# Reshaping a nanobody against a Deinococcus DUF3060 protein

A lone arginine stands out among the hydrophobic and polar side chains at this site on a DUF3060 domain-containing protein from Deinococcus. Here a nanobody against it changes by one or two replacements at a time, and each candidate is compared with the template, the best design so far. All structures and outcomes are computed predictions, not measurements.

Target: MPTSHTSPLAAALVAVLALHGVTAAQSATMTVPGLGQVLAGNATRQTLDCQGGAMTVNGNDNRVTLKGRCLRVSVNGNGNTVTAGTVGQIIVHGRGNAVRWHRAISGTRPAATLTGSGNTTPHY

Starting nanobody: QVQLVESGGGLVQPGGRLRLSCAASGFTSGILGMQWYRQSPGTERELVAAINLADGITDYGDSVKGRFTISRDNAKTTVYLEMNSLKPEDTATYYCSAWEGFRQYWGRGTQVTVSS

In silico complex, binder last:
């Protein structure tokens, strides 16, 4: 009897899975004055809207899809995969992170600062 | 246990300067960011400055841009507020705040008085 496979989880909501019996990994997002939107979590799968601002992903093994225009995408941690449409600036600290981007807000590519190892910003 | 301790407040003349410090301790996971707020009697607490400890990016309230600077000590979870060109309207209790996960923590505040 499969317990729910995790989904990726879920948002303001909770998600879960069990396949296997796995519940969705717990995450939290909020808008913090002066700091923008922040996701703090591990092993989550989320779709969030940058709404023209900054998004920080803090944690490990997250899979995040970002809608809207993102002035800045910041990733701190390991093993995160972020897929964004339109991006101005990308900042990554850690290991093995990927920030996939489609369009730059200005110029032909987002401004990118990558620190650590194994971090990439693939264009799609 | 979580503590935020502000220091460096005092009395200063208009045009003067002060440096506030906020030392954070007792946090069990990473601090996402730290902020300075201020409040005068009869008013709402307002954001003065913020720093994202993940990427180092800062933001400021409009009334202090160009005069105040927030910074951090890389070796410790301490942030500073350098306050220049102080005006009487900067008189307030200044509070340090820090975010860990979903929780916002506050210090007890330090008084800044700008008066001739």

Numbering is sequential along each chain and follows no antibody scheme. At the start, binder Gln35, Leu47, Ala50 and Asp59 gather around the target's Pro33 and Gly34 loop, while residues from all three CDRs meet the strands.

## W99R

Q: Can arginine stand in for tryptophan in CDR3?

A: W99R underperforms in silico and is dropped. Binder Trp99 rests on target Met30 and Val32, whereas the arginine variant cannot be placed reliably. A charge probably suits this greasy patch poorly.

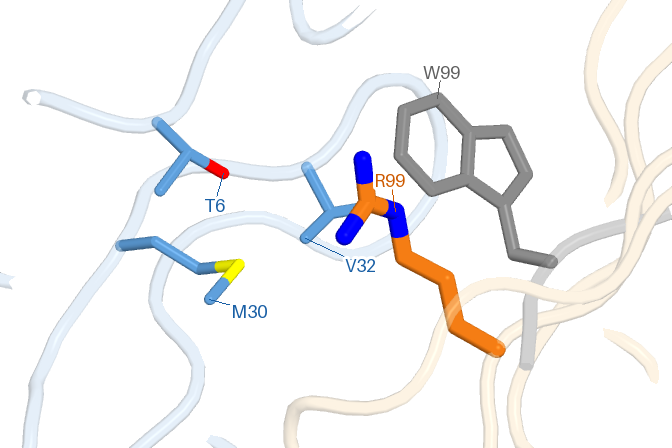
W99R near target Met30 and Val32, with the old side chain gray, the new one orange and target residues blue. In every panel, a dashed line is a polar contact in that particular model; a bond that most other predictions lack is treated as absent in the text.

## A54N+I57W

Q: What do an amide and an aromatic ring do in CDR2?

A: A54N+I57W outperforms the starting design in silico and becomes the template. Binder Trp57 lies against target Arg72, as isoleucine does, but offers a broader face. Binder Asn54, like alanine, only grazes target Asn76. This candidate cannot separate the two contributions.

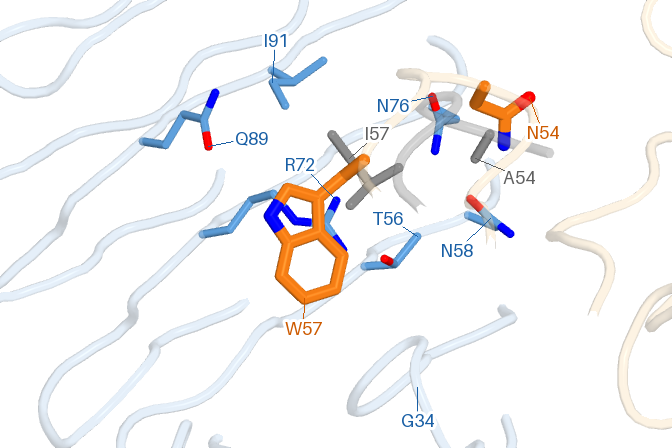
A54N+I57W with target Arg72, Asn76, Gln89 and Ile91.

## D59A+F102H

Q: How does alanine in CDR2 fare alongside histidine in CDR3?

A: D59A+F102H underperforms in silico, so the template stays. Binder Ala59 keeps the contact with target Gly34. Binder His102 still meets target Ala28 and Met30 but loses phenylalanine's packing against Thr29, Val38 and Ala40. Either replacement could be responsible.

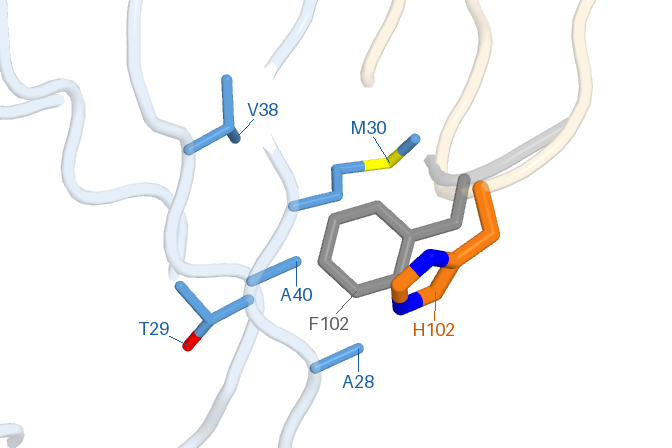
F102H with target Ala28, Thr29, Met30, Val38 and Ala40.

## L32V+D55E

Q: What about a shorter hydrophobe and a longer acid?

A: L32V+D55E roughly ties in silico and is not kept. Binder Val32 retains target Leu35 and Val38 but loses Thr56. Binder Glu55 keeps the hydrogen bond to target Ser74 without aspartate's salt bridge to Arg72. The pose shifts, bringing binder Trp57 onto target Leu35 and Ala54, which may compensate.

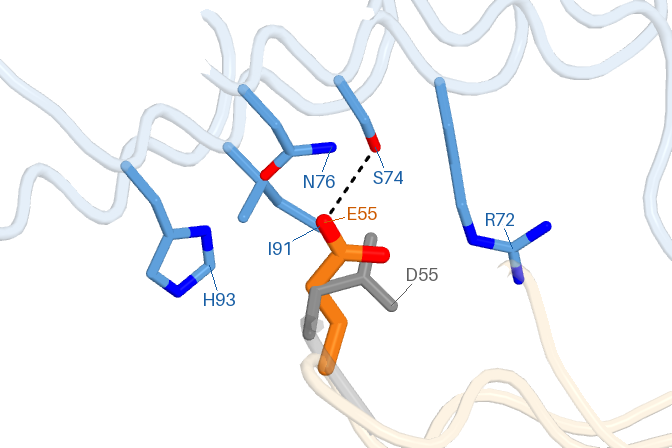
D55E with target Arg72, Ser74 and Ile91.

## L32W

Q: Does tryptophan suit this CDR1 position?

A: In silico, L32W outperforms the template and takes its place. Binder Trp32 keeps leucine's contacts with target Leu35 and Val38, and trades Thr56 for Val32 and Asn58. The wide ring plausibly covers more hydrophobic surface. Binder Asn52 also gains a hydrogen bond to target Thr56, and binder Asn54 a backbone hydrogen bond to target His93.

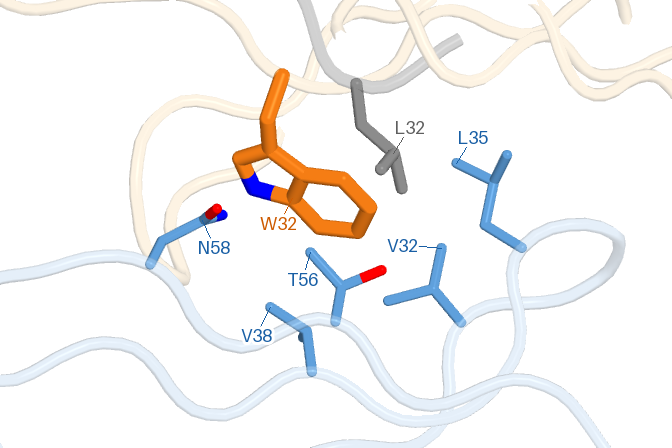
L32W with target Val32, Leu35, Val38, Thr56 and Asn58.

## F102W+R103Y

Q: What does more aromatic bulk do in CDR3?

A: F102W+R103Y underperforms in silico and is set aside. Despite its size, binder Trp102 keeps only target Ala28, Met30 and Ala40, giving up Thr29, Val38 and Leu39. Neither arginine nor tyrosine at binder position 103 makes a lasting contact. The larger ring may fit poorly, though its effect is not isolated.

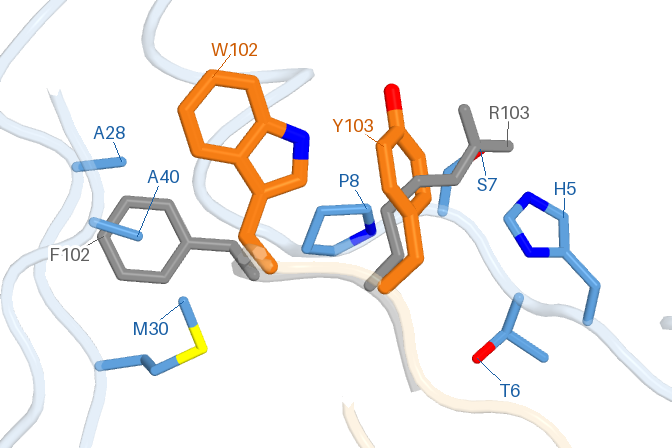
F102W+R103Y with target Ala28, Met30 and Ala40.

## G33W

Q: Can a CDR1 glycine become tryptophan?

A: G33W underperforms by a wide margin in silico, so glycine stays. Binder Gly33 just brushes target Leu35, and the variant has no dependable pose. There may be no room for a ring, or the loop may need glycine's flexibility.

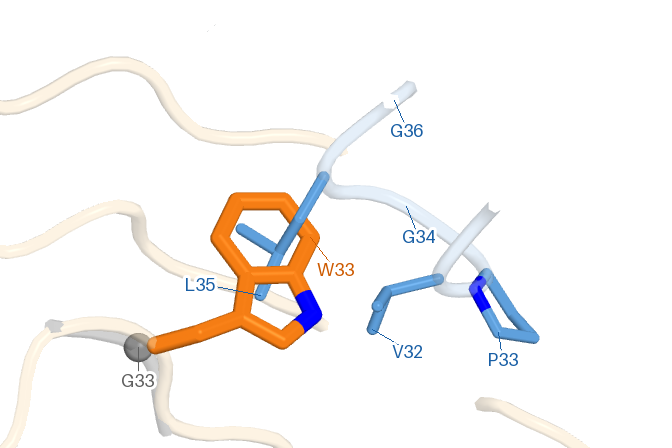
G33W laid onto the earlier design's pose, with target Val32 through Gly36.

## G101H+F102V

Q: What happens when one CDR3 residue grows and its neighbor shrinks?

A: G101H+F102V comes out about level in silico, leaving the template unchanged. Binder His101 skims target Val38, Ala40 and Asn58, where glycine skims only Ala40. Binder Val102 holds just the Ala28 and Met30 portion of phenylalanine's footprint on the target.

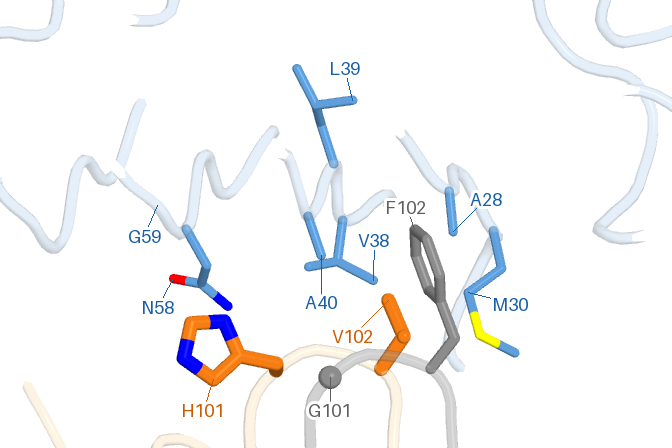
G101H+F102V with target Ala28, Met30, Val38, Ala40 and Asn58.

## F102V

Q: How does the valine do alone?

A: F102V outperforms the template in silico and is carried forward. Binder Val102 again sits on target Ala28 and Met30, shedding phenylalanine's other contacts, and binder Asn52 loses its hydrogen bond to target Thr56. These losses do not explain the gain. The comparison does suggest that binder His101 cancels the benefit in the previous candidate.

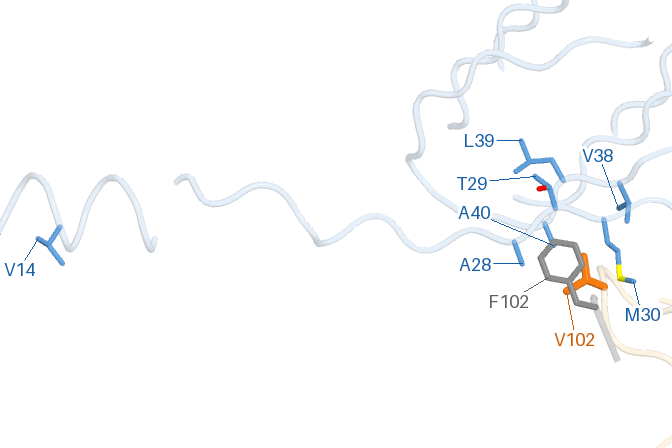
F102V with target Ala28, Thr29, Met30, Val38, Leu39 and Ala40.

## N52S

Q: Does a smaller polar residue matter here in CDR2?

A: N52S makes little difference in silico, and asparagine remains. Binder Asn52 now only grazes target Leu35, Thr56 and Arg72, so there may be little to lose. Serine grazes Leu35 alone, while binder Asn54 gains a hydrogen bond to target Ser74.

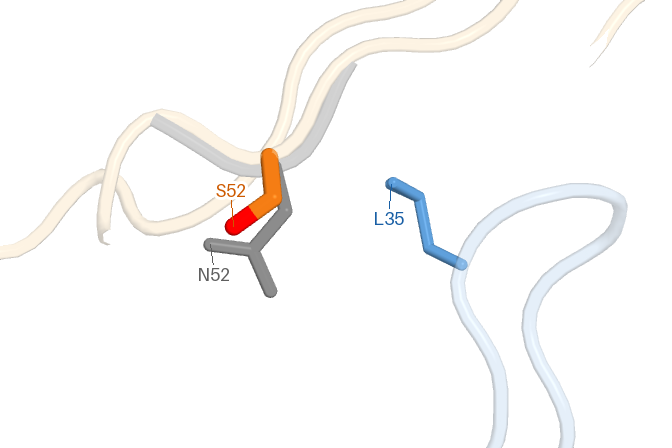
N52S beside target Leu35, with the old binder laid onto the new pose.

## N54S

Q: And serine in place of the nearby asparagine?

A: N54S runs about even in silico and is not adopted. Binder Asn54 packs against and hydrogen-bonds to target Asn76, while serine lightly touches Ser74, Asn76, Ile91 and His93. That particular hydrogen bond appears dispensable.

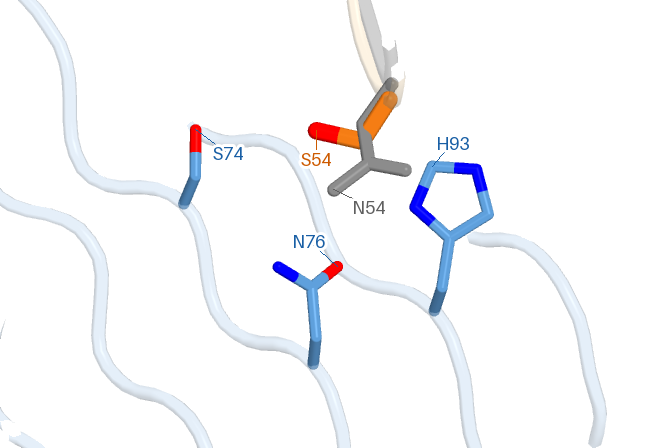
N54S with target Ser74, Asn76 and His93.

## D55T

Q: What follows from swapping an acid for threonine?

A: D55T outperforms in silico, giving a new template. Binder Thr55 gives up the salt bridge to target Arg72 and stays against Ile91. Meanwhile, binder Trp57 gains packing with target Ser74 and Gln89, plus a hydrogen bond to Gln89. Threonine may let the ring settle better, outweighing the lost charge pair.

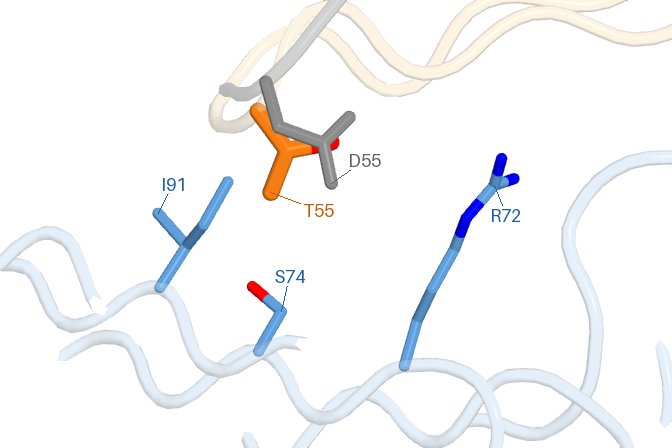
D55T with target Arg72, Ser74 and Ile91.

## N54L

Q: Can a similarly sized hydrophobe replace the amide?

A: N54L underperforms in silico and is discarded. Both side chains lean on target Asn76, but leucine has no polar group to offer that amide, which probably makes it a poorer neighbor.

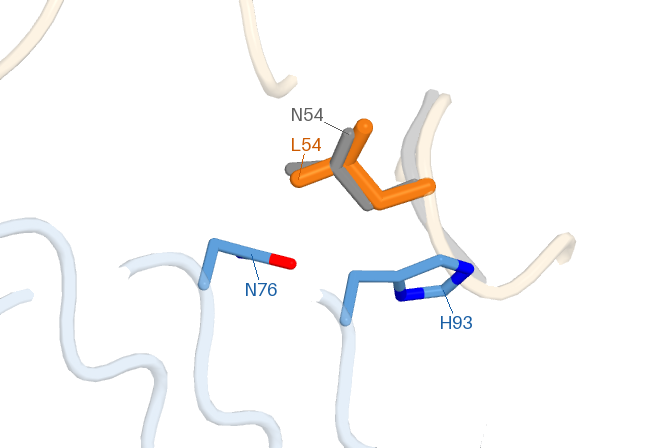
N54L with target Asn76 and His93.

## N52L

Q: How does leucine fare at binder position 52?

A: N52L heavily underperforms in silico, and the template stands. Leucine turns a glancing touch on target Leu35 into packing. However, binder Trp57 also picks up Leu35 while losing target Ser74 and Gln89, hydrogen bond included. The local gain seems to come at the ring's expense.

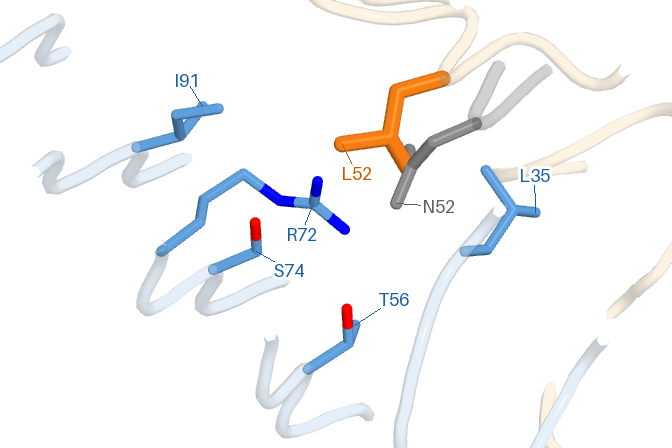
N52L with target Leu35, Thr56, Arg72, Ser74 and Ile91.

## W99I

Q: Can isoleucine stand in for the CDR3 tryptophan?

A: W99I roughly matches the template in silico, so tryptophan is retained. Binder Ile99 covers the same target residues, Met30 and Val32. Together with the arginine result, this suggests that hydrophobicity matters more here than aromaticity.

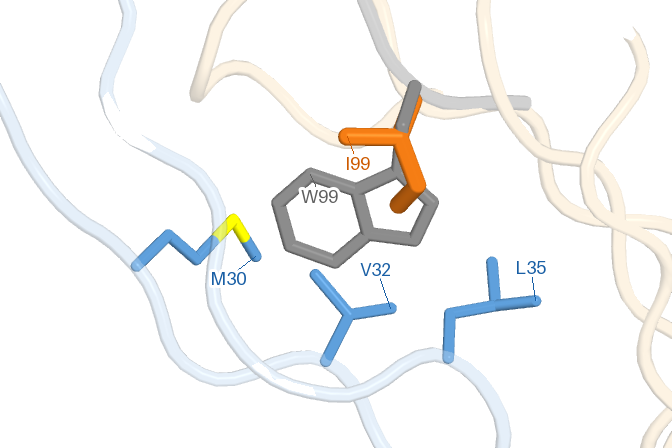
W99I with target Met30, Val32 and Leu35.

## N54A

Q: What if binder position 54 returns to alanine?

A: In silico, N54A underperforms sharply and is rejected. Packing against target Asn76 fades to a light touch, and binder Trp57 loses target Ser74 and Ile91. Since serine is tolerated and leucine is not, a polar group here may help position CDR2.

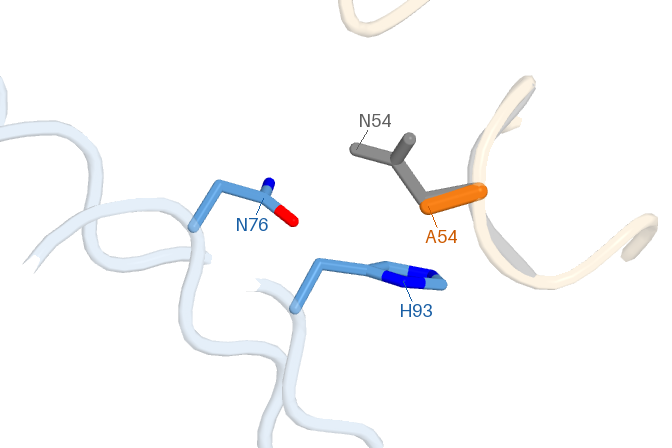
N54A with target Asn76 and His93, the old binder laid onto the new pose.

## N52Q+N54L

Q: What comes of replacing both asparagines together?

A: N52Q+N54L greatly underperforms in silico and is not kept. Binder Gln52 gains a hydrogen bond to the backbone of target Leu35, and binder Leu54 stays on target Asn76. Yet binder Trp57 loses target Ser74 and Ile91. N54L alone costs less, so the longer glutamine probably adds to the damage.

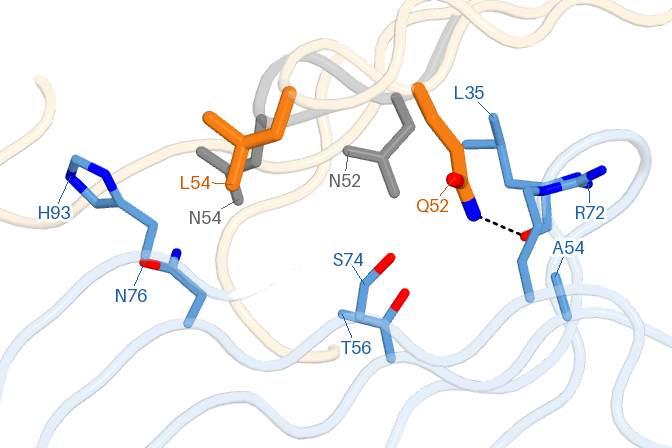
N52Q+N54L with target Leu35, Thr56, Ser74 and Asn76.

## L32W+A54N+D55T+I57W+F102V

The best design carries these replacements and far outperforms the starting nanobody in silico, with a confidently predicted interface.

Final nanobody: QVQLVESGGGLVQPGGRLRLSCAASGFTSGIWGMQWYRQSPGTERELVAAINLNTGWTDYGDSVKGRFTISRDNAKTTVYLEMNSLKPEDTATYYCSAWEGVRQYWGRGTQVTVSS

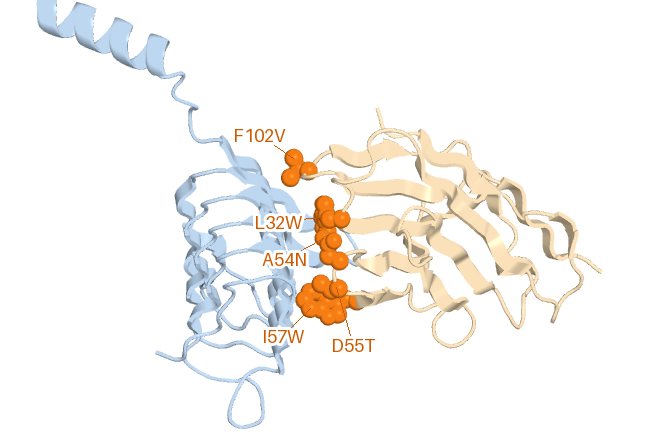
The final complex, with the target pale blue, the binder pale orange and side chains that differ from the start as orange spheres.

## What this target wants from a binder

The predictions favor hydrophobic cover for target Ala28, Met30, Val32, Leu35 and Val38. On the binder, that means tryptophan at 32, tryptophan or isoleucine at 99, and a compact valine at 102. Binder Gln35, Leu47, Ala50 and Asp59 hold the target's proline loop, though none is varied alone.

In CDR2, the predictions favor binder Trp57 lying across target Arg72, Ser74, Gln89 and Ile91. It does best with threonine at binder position 55 and small polar residues, asparagine or serine, at 52 and 54.

On the binder, the predictions argue against arginine at 99, tryptophan at 33, leucine or alanine at 54, and leucine or probably glutamine at 52. A new contact in CDR2 appears to be a poor trade whenever it loosens the seating of Trp57.